# Reading an antibody interface, swap by swap

The target, a mobile element protein or possibly one domain of it: MNKTWEKVFEYASSPLEGTMSRKLREGVSIQINEGKIYKKAVLFLGEEFVRITEEEEGQKINTYYDWTSIGSIRTYSKTK

The starting antibody Fv, with heavy and light variable domains: VH: QVQLQQPGTDLVKPGASVKLSCKASGYVLAENLIHWVKQRPGQGLEWIGNIALGYDKVNQNEKFKNKATLTVDKSSSTAYMHLSSLTSEDSAVYYCAIAVNYLKYWGQGTTLTVSS VL: DIVMTQSQKFMSTSVGDRVSVTCKASQNIEKDVAWYQQKPGQSPKALIYSATSRYSGVPDRFTGSGSGTDFTLTISDVQSEDLTEYFCEQWYTDVRTFGGGTKLEIK

Here is the predicted structure of the unmutated complex.
């Protein structure tokens, strides 16, 4: 697990009740390696990877990033 | 349905250590968290930390960094809290809690008395 | 750490009344608040999560409201068993904190 990226994810998300999983904070989006912008997602910070879970058209979509494959994270936050 | 089993009482001497247990039974998942909460007599609730049942993940209140160590036996779904260098300030009820499927379960608490 | 303040330690009410218990966070915590009930000598009982949602099995007379920094637990048609202690908890960060508690007493 990368301590720098863990702090970024902690800043951008809050815990879900009862589990290790987290949800993106209201008005926050994240973009990993200049890829897709995630607006509503559940995050699981595993030992070897981060999993991002989205729900689209009744389907859950899981995207896995190995910690070592993350080169940048951009956060977008709504200002008032 | 989930249950959390805690021993009812423990009496220890100042300066000693104790290991409190919380056994989860019923349908629980590896990513579920056991929370530990302290309540001194007539006082409010104080969050100590949590630990995942099946992963090496611990979150802890900095206040308890040098007092409490959280561990888990993954095969038995039993969480442990080790309290060291006990003083009278550690005399309290210690609860464990877990949330599963929009239900919150609390153990009955262990009453720890630190007395000469 | 996020401080959760319950400004009234004691509140007086009567069976059949409507009473509101308040909790204020030291910063914006969105809706990441739970409410608990605790009777003397018993474990806490969870009432509300995410500021407004009831845990399974909690009576309709308990309602939660608020977002940001100001949160309220409202008890409609107070029953005698409701005359006990209530506290809030935040989960906006990985370090959780409780409010100091509010005891409801008979008027």
């Amino acid at each position: 697990m990368n301590k720098t990226w863990e702090k970024v994810f902690e800043y951008a998300s809050s815990p879900l009740e009862g589990t290790m999983s987290r949800k993106l904070r209201e008005g926050v989006s994240i973009q990993i390696n200049e890829g897709k912008i995630y607006k509503k997602a559940v995050l699981f910070l595993g030992e070897e990877f981060v999993r991002i879970t989205e729900e689209e058209e009744g389907q859950k979509i899981n995207t896995y990033y190995d910690w070592t494959s993350i080169g940048s994270i951009r956060t977008y936050s709504k200002t008032k | 349905q989930v249950q959390l089993q805690q021993p009812g009482t423990d009496l220890v001497k100042p300066g000693a250590s104790v290991k409190l247990s919380c056994k989860a039974s019923g349908y629980v998942l590896a990513e579920n968290l056991i929370h530990w909460v302290k309540q001194r007599p007539g006082q409010g609730l104080e969050w100590i930390g949590n630990i995942a049942l099946g992963y090496d993940k611990v979150n802890q209140n900095e206040k308890f960094k040098n007092k409490a160590t959280l561990t888990v036996d993954k095969s038995s779904s039993t969480a442990y809290m080790h309290l060291s260098s006990l003083t009278s300030e550690d005399s309290a009820v210690y609860y464990c809690a877990i949330a599963v499927n929009y239900l919150k379960y609390w153990g009955q608490g262990t009453t720890l008395t630190v007395s000469s | 750490d996020i401080v959760m303040t319950q400004s009234q330690k004691f509140m007086s009410t009567s069976v059949g009344d409507r009473v509101s218990v308040t909790c204020k966070a030291s910063q914006n915590i969105e809706k990441d608040v739970a409410w608990y009930q605790q009777k003397p000598g018993q474990s806490p009982k969870a009432l509300i999560y995410s500021a407004t949602s009831r845990y399974s099995g909690v009576p309709d007379r308990f309602t939660g409201s608020g977002s940001g920094t100001d949160f309220t637990l409202t008890i409609s048609d107070v029953q005698s068993e409701d005359l006990t202690e209530y506290f809030c908890e935040q989960w906006y960060t990985d370090v959780r904190t409780f409010g100091g508690g509010t005891k409801l007493e008979i008027k």

The site centers on the target's Glu17–Ser21 loop, along with strand residues Ser14, Pro15, Arg22 and Phe44, helical Glu6 and Glu10, and loop residues Arg25, Glu26 and Glu47. It mixes charged groups with the nonpolar surfaces of Met20 and Phe44.

All structures and changes in binding here are predicted, not measured. Each design is built on, and compared with, the best design so far. Numbering runs sequentially along each chain rather than following an antibody scheme.

## Design 1

What does heavy-chain p.Leu33Phe do to binding?

Prediction: It weakens binding greatly. Heavy-chain Leu33, in CDR-H1, rests against target Thr19 and makes a backbone hydrogen bond with Gly18. A rigid ring may fit poorly in these surroundings, but the variant has no reliable pose to confirm that. The swap is dropped.

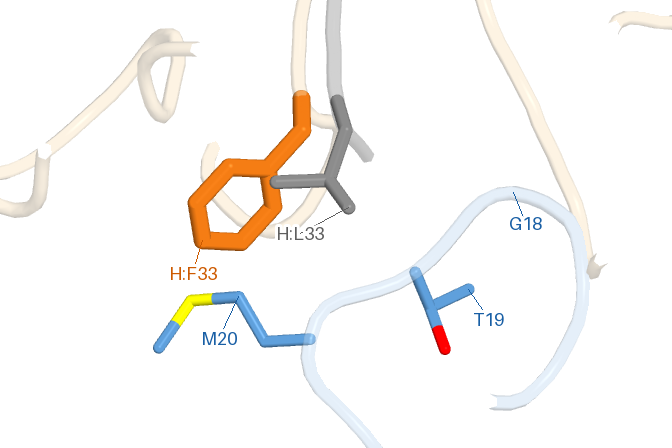
Heavy-chain p.Leu33Phe laid onto the earlier pose by target Gly18, Thr19 and Met20, with the old side chain gray, the new one orange and target residues blue. Here and below, any dashes link polar atoms that lie close in one sampled model; some don't hold up in repeat predictions, and the text doesn't count them.

## Design 2

Does heavy-chain p.Glu31Gln affect how the antibody binds the target?

Prediction: It seems to; binding weakens sharply. Heavy-chain Glu31 lies against target Thr19 and Met20, bonding backbone to backbone with the latter. Glutamine has nearly the same shape, so the lost charge may matter, although the new pose is uncertain. Glutamate stays.

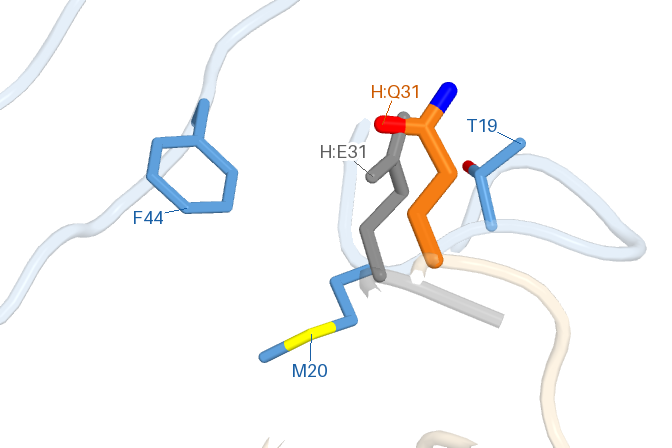
Heavy-chain p.Glu31Gln with target Thr19, Met20 and Phe44.

## Design 3

Is binding diminished in the light-chain p.Tyr55Gln variant?

Prediction: Yes, greatly. Light-chain Tyr55, in CDR-L2, hydrogen-bonds to target Glu17. Glutamine can also donate a hydrogen bond but may be too short to make this one. No dependable pose emerges, and tyrosine stays.

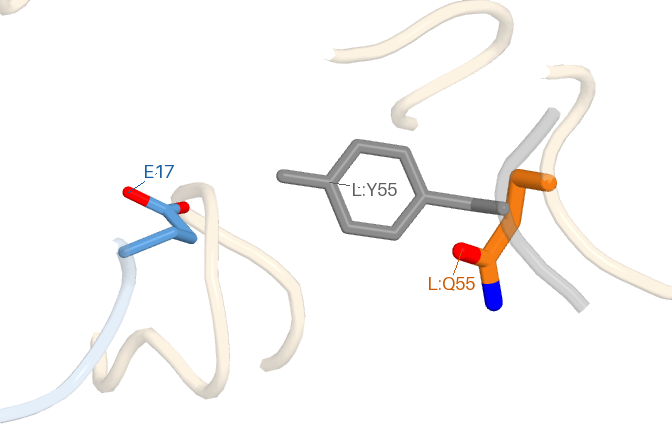
Light-chain p.Tyr55Gln laid onto the earlier pose by target Glu17.

## Design 4

Is the light-chain p.Asp32Phe variant a stronger binder than the best design so far?

Prediction: No, weaker. Light-chain Asp32, in CDR-L1, forms a hydrogen bond with target Ser14 and a salt bridge with Lys23. A phenyl ring can supply neither, a plausible cost, though its placement is unresolved. The swap is discarded.

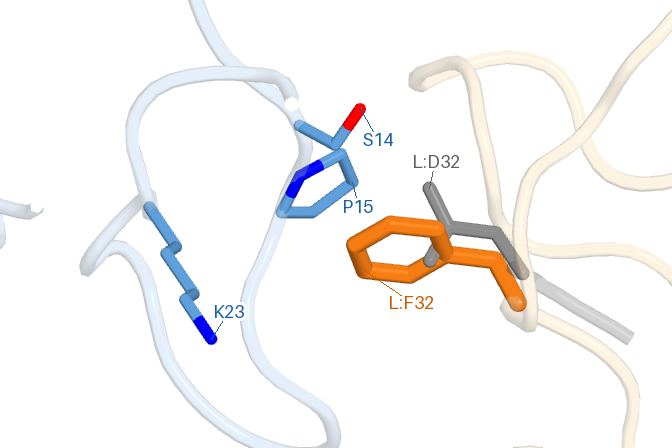
Light-chain p.Asp32Phe with target Ser14, Pro15 and Lys23.

## Design 5

Does heavy-chain p.Leu33Asn / light-chain p.Glu30Asp hurt binding?

Prediction: Yes, badly. Asparagine replaces the nonpolar heavy-chain contact with target Thr19. Light-chain Glu30 lies along target Arg25 and Glu26 and hydrogen-bonds to the Glu26 backbone; aspartate keeps the nearby like charge with less reach. With no trustworthy pose, neither swap can be singled out, and both are dropped.

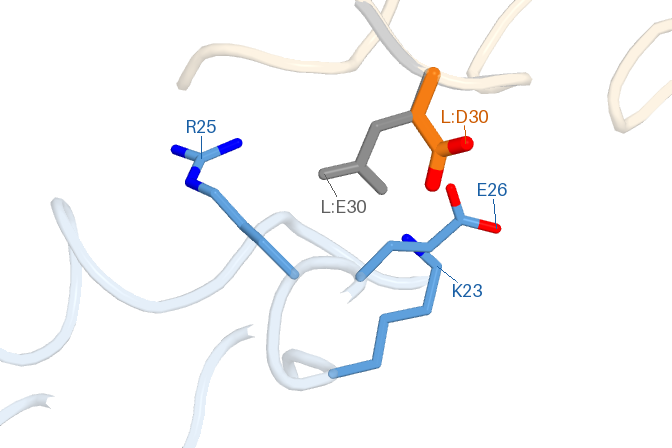
Light-chain p.Glu30Asp laid onto the earlier pose by target Lys23, Arg25 and Glu26.

## Design 6

What does light-chain p.Asp32Glu / p.Tyr55Asn do to binding?

Prediction: It weakens binding substantially. Glutamate lengthens the acid serving target Ser14 and Lys23, while asparagine shortens the donor serving target Glu17. Either could spoil hydrogen-bond geometry, but the pose is too uncertain to tell. Neither is kept.

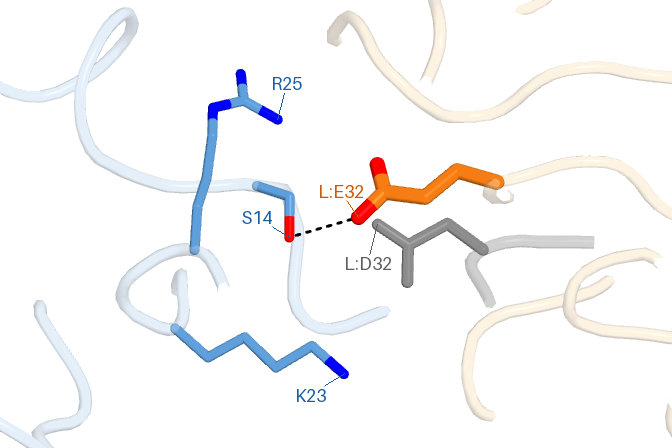
Light-chain p.Asp32Glu with target Ser14, Lys23 and Arg25.

## Design 7

Does heavy-chain p.Glu31Ile / light-chain p.Trp91Tyr affect binding?

Prediction: It seems to; binding falls steeply. Isoleucine puts a branched, uncharged group where glutamate meets target Thr19 and Met20. Tyrosine shrinks the CDR-L3 ring lying against target Glu17. The modelled pose is unreliable and the two effects cannot be separated, so the starting design stands.

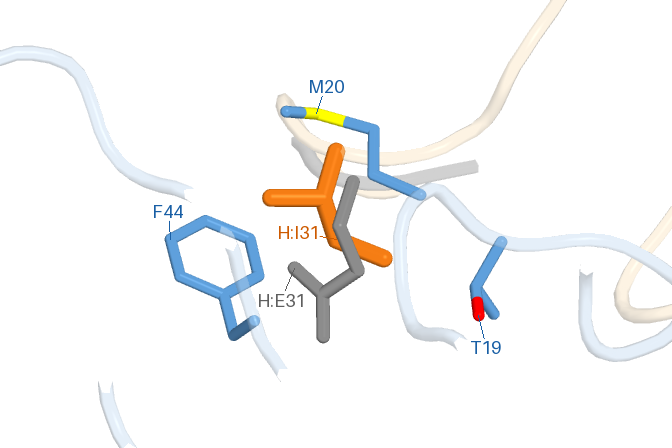
Heavy-chain p.Glu31Ile laid onto the earlier pose by target Thr19, Met20 and Phe44.

## Design 8

Is binding diminished in the light-chain p.Asp32Leu / p.Asp94Arg variant?

Prediction: Yes, markedly. Leucine cannot make aspartate's polar links to target Ser14 and Lys23. Light-chain Asp94 sits near target Glu10 but forms a salt bridge with Arg22, so reversing its charge could trade one repulsion for another. No firm pose tests this idea, and both swaps are dropped.

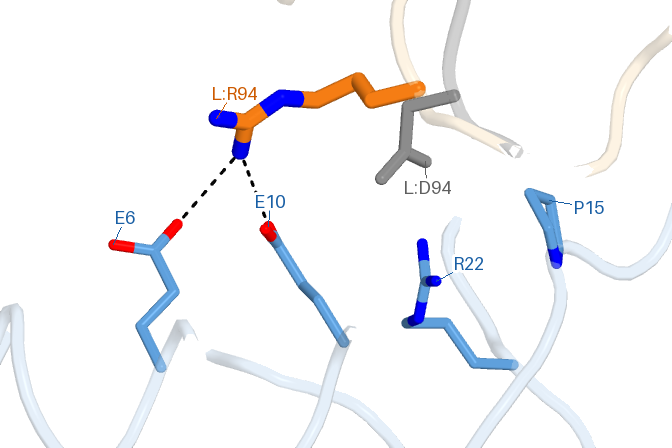
Light-chain p.Asp94Arg with target Glu6, Glu10, Pro15 and Arg22.

## Design 9

Is the light-chain p.Trp91Gln variant a stronger binder than the best design so far?

Prediction: Yes, stronger. Where tryptophan presses on target Glu17, glutamine only grazes Pro15 and Glu17. Light-chain Tyr92 gains a backbone hydrogen bond to target Ser14, and light-chain Arg96 settles against Pro15. Meanwhile, light-chain Asp32 and Tyr55 lose their hydrogen bonds to target Ser14 and Glu17.

Removing the bulky ring may let CDR-L3 seat more comfortably. The swap carries forward.

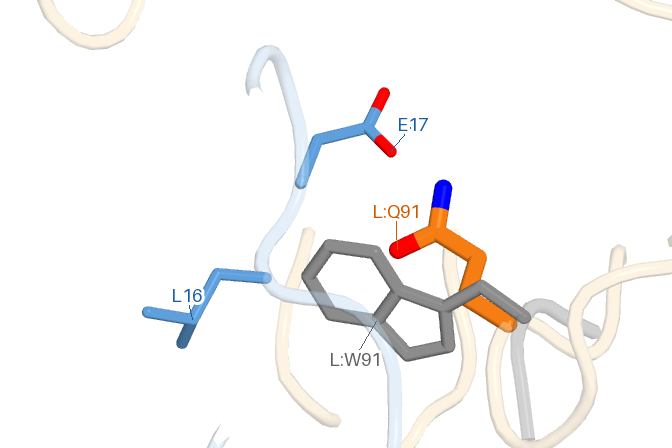
Light-chain p.Trp91Gln with target Leu16 and Glu17.

## Design 10

Does heavy-chain p.Tyr102Gly / p.Leu103Glu hurt binding?

Prediction: No, it helps. Neither CDR-H3 position touches the target steadily before or after, so contacts do not explain the gain. Glycine's flexibility and glutamate's polarity might alter the shape of the loop. Both swaps carry forward.

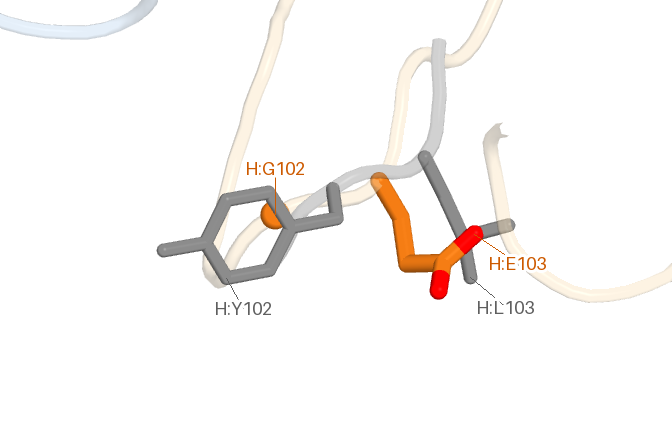
Heavy-chain p.Tyr102Gly / p.Leu103Glu, with no target residue close enough to draw.

## Design 11

What does heavy-chain p.Glu31Asp / light-chain p.Arg96Gly do to binding?

Prediction: It weakens binding. Aspartate preserves glutamate's packing and backbone bond with target Met20. Glycine, however, gives up arginine's salt bridge to target Glu17 and its contact with Pro15.

New hydrogen bonds, from heavy-chain Leu33 to target Gly18 and from light-chain Gln91 to target Glu17, apparently do not compensate. Losing arginine is the likelier cause, though it is not tested alone. Neither swap is kept.

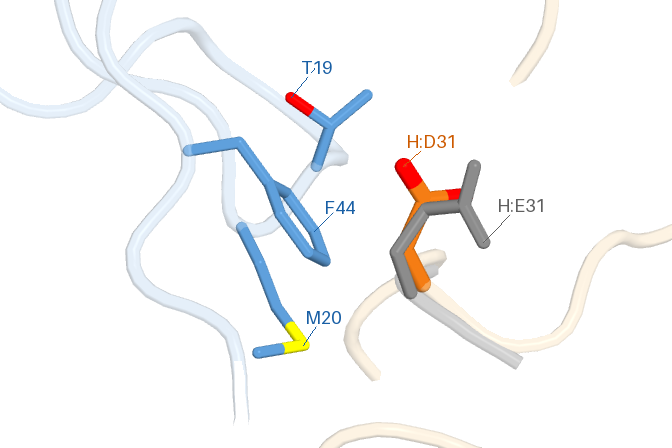
Heavy-chain p.Glu31Asp with target Thr19, Met20 and Phe44.

## Design 12

Does heavy-chain p.Tyr55Asp / light-chain p.Asp32Tyr affect binding?

Prediction: It seems to; binding drops sharply. Heavy-chain Tyr55, in CDR-H2, covers target Met20, Phe44 and Glu47, whereas aspartate makes no lasting contact. The new light-chain tyrosine leans on target Ser14 but forfeits the Lys23 salt bridge.

Heavy-chain Glu31, Leu33 and Ala52 also lose contacts with target Thr19 or Met20, suggesting that this side of the interface loosens. Both swaps are dropped.

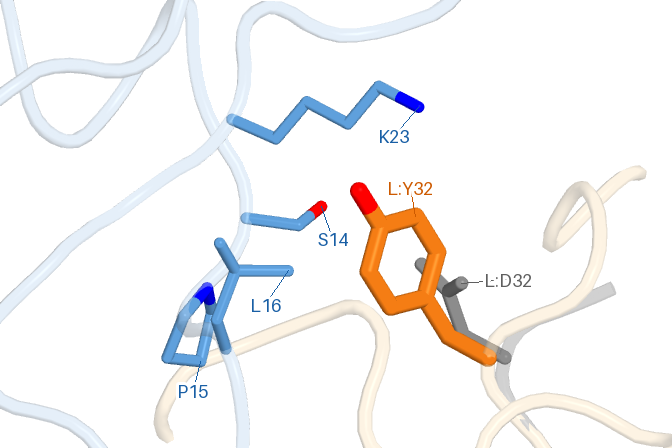
Light-chain p.Asp32Tyr with target Ser14, Pro15, Leu16 and Lys23.

## Design 13

Is binding diminished in the heavy-chain p.Glu103Leu / light-chain p.Val33Leu variant?

Prediction: Yes, severely. Neither position has a steady target contact in either form, yet the contacts around them shift. Heavy-chain Ala99 moves from target Glu17 to Gly18, and heavy-chain Asn101 gains packing and a backbone bond with Glu17.

Heavy-chain Lys104 loses its salt bridge to target Glu17, and heavy-chain Asn32 its bond to the Gly18 backbone. The swaps probably act indirectly, through loop shape, and neither is kept.

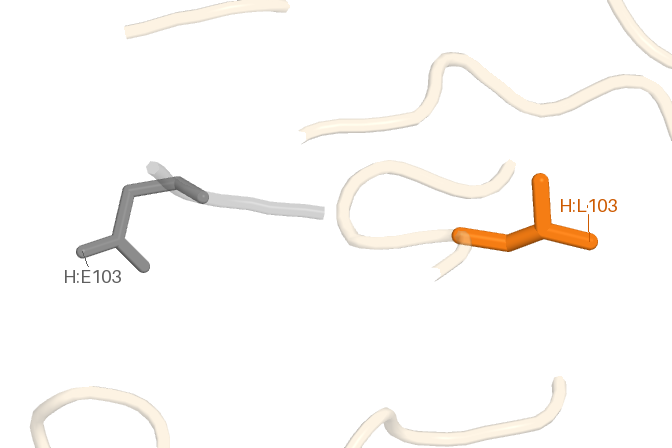
Heavy-chain p.Glu103Leu, with the old binder laid onto the new pose and no target residue close enough to draw.

## Design 14

Is the heavy-chain p.Leu29Ser / p.Leu33Phe variant a stronger binder than the best design so far?

Prediction: Yes, stronger. Heavy-chain position 29 stays clear of the target, while position 33 trades leucine's contact with target Thr19 for a ring against Met20, whose flexible sulfur-bearing side chain suits aromatic partners.

Heavy-chain Glu31 still bonds to the backbone of target Met20, though no longer through its own backbone, and light-chain Gln91 now rests on target Glu17. Heavy-chain Ala52 leaves target Met20, and light-chain Arg96 leaves Pro15.

The same phenylalanine fares poorly in Design 1, so serine or the intervening swaps may help accommodate it. Both swaps carry forward.

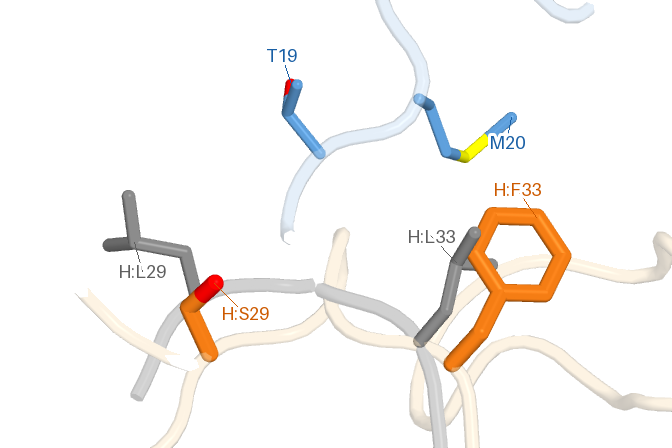
Heavy-chain p.Leu29Ser / p.Leu33Phe with target Thr19 and Met20.

## Design 15

Does heavy-chain p.Phe33Leu / light-chain p.Gln91Trp hurt binding?

Prediction: Yes, considerably. Leucine leaves target Met20 for Gly18 and Thr19, regaining the Gly18 backbone bond, while tryptophan contacts target Glu17 as glutamine does. Heavy-chain Glu31 returns to backbone pairing with target Met20 but shifts its packing from Thr19 and Met20 to Phe44, adding a salt bridge to Arg51.

The added contacts bring no predicted benefit. The result supports retaining phenylalanine and glutamine together, without dividing the credit.

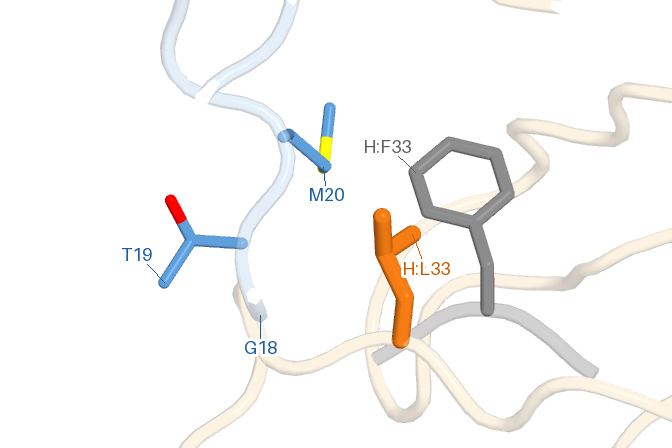
Heavy-chain p.Phe33Leu with target Gly18, Thr19 and Met20.

## Design 16

What does light-chain p.Tyr55Gln do to binding now?

Prediction: Nothing notable; binding holds about steady. Neither side chain keeps a hold on the target. Light-chain Arg96 regains target Pro15, while heavy-chain Lys104 loses its Glu17 salt bridge.

This swap is costly in Design 3, where tyrosine bonds to target Glu17. With that bond already gone, there is presumably less to lose. With no gain either, tyrosine stays.

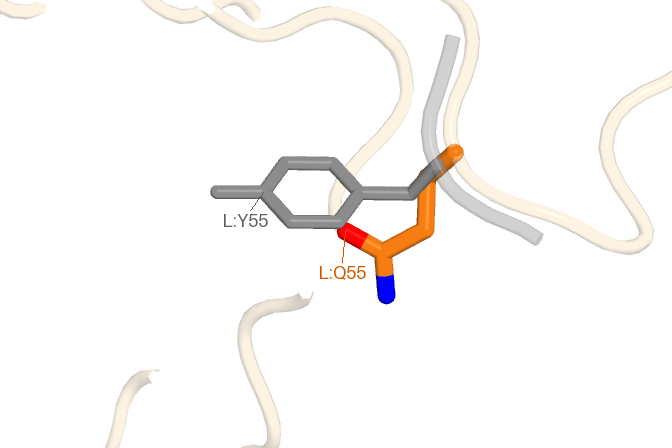
Light-chain p.Tyr55Gln, with no target residue close enough to draw.

## Design 17

Does heavy-chain p.Tyr55Asn / light-chain p.Tyr92Arg affect binding?

Prediction: It seems to; binding weakens greatly. Asparagine merely brushes target Met20, where tyrosine covers both Met20 and Phe44. Arginine keeps the light-chain backbone bond to target Ser14 and still lies against Arg25, but loses the backbone bond to Arg25 and brings two positive charges together.

Heavy-chain Glu31 also loses its bond to target Met20, and light-chain Gln91 its Glu17 contact. Both lost packing and repulsion could contribute, and both tyrosines stay.

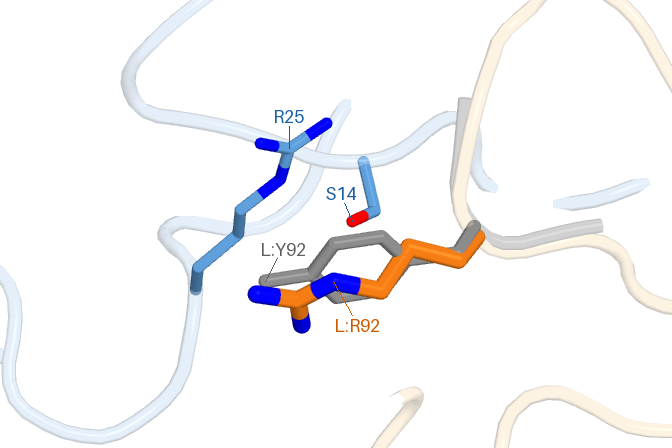
Light-chain p.Tyr92Arg with target Ser14 and Arg25.

## Design 18

Is binding diminished in the heavy-chain p.Phe33Tyr / p.Ala99Phe variant?

Prediction: Yes, greatly. Tyrosine spreads from target Met20 onto Gly18 and Thr19 and adds a backbone bond to Gly18. Phenylalanine extends alanine's contact with target Glu17 to Gly18. Heavy-chain Ala52 regains target Met20, but heavy-chain Glu31 shifts its packing from Thr19 and Met20 to Phe44, much as in Design 15.

The extra bulk may crowd the target loop despite touching more of it. Neither swap is kept.

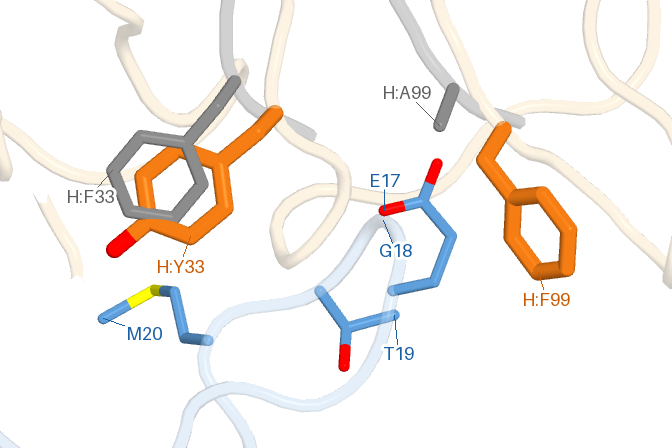
Heavy-chain p.Phe33Tyr / p.Ala99Phe with target Glu17, Gly18, Thr19 and Met20.

## The overall best design

Design 14 is the overall best, with a confidently modelled interface and far better predicted binding than the start. It carries heavy-chain p.Leu29Ser / p.Leu33Phe / p.Tyr102Gly / p.Leu103Glu and light-chain p.Trp91Gln.

Its sequence: VH: QVQLQQPGTDLVKPGASVKLSCKASGYVSAENFIHWVKQRPGQGLEWIGNIALGYDKVNQNEKFKNKATLTVDKSSSTAYMHLSSLTSEDSAVYYCAIAVNGEKYWGQGTTLTVSS VL: DIVMTQSQKFMSTSVGDRVSVTCKASQNIEKDVAWYQQKPGQSPKALIYSATSRYSGVPDRFTGSGSGTDFTLTISDVQSEDLTEYFCEQQYTDVRTFGGGTKLEIK

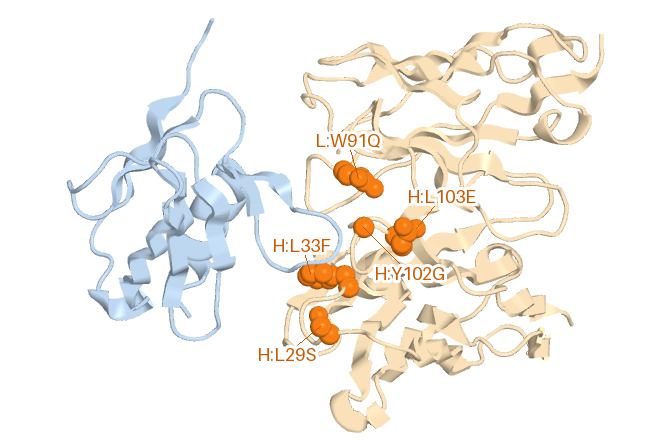
The whole final complex, with the target pale blue, the binder pale orange and side chains that differ from the start as orange spheres.

## What this target wants

The predictions favor aromatic cover for target Met20, supplied by heavy-chain Phe33 and Tyr55, with the tyrosine also reaching Phe44. They favor glutamate at heavy-chain position 31, lying along target Thr19 and Met20, while heavy-chain Asn32 holds the Gly18 backbone.

Around target Glu17, they favor positive partners, heavy-chain Lys104 and light-chain Arg96, beside modest side chains, heavy-chain Ala99 and light-chain Gln91. At the edges, heavy-chain Lys57 pairs with target Glu6 and Glu10, and light-chain Asp94 with Arg22. Light-chain Tyr92 and Glu30 meet target Arg25 and Glu26. Many of these roles rest on modelled contacts or paired swaps rather than isolated tests.

The predictions disfavor added bulk around target Glu17 and Gly18, short polar replacements for heavy-chain Tyr55, and a positive charge against target Arg25. They favor keeping heavy-chain Ser29, Gly102 and Glu103, although none steadily touches the target, and rechecking any swap once the residues around it have changed.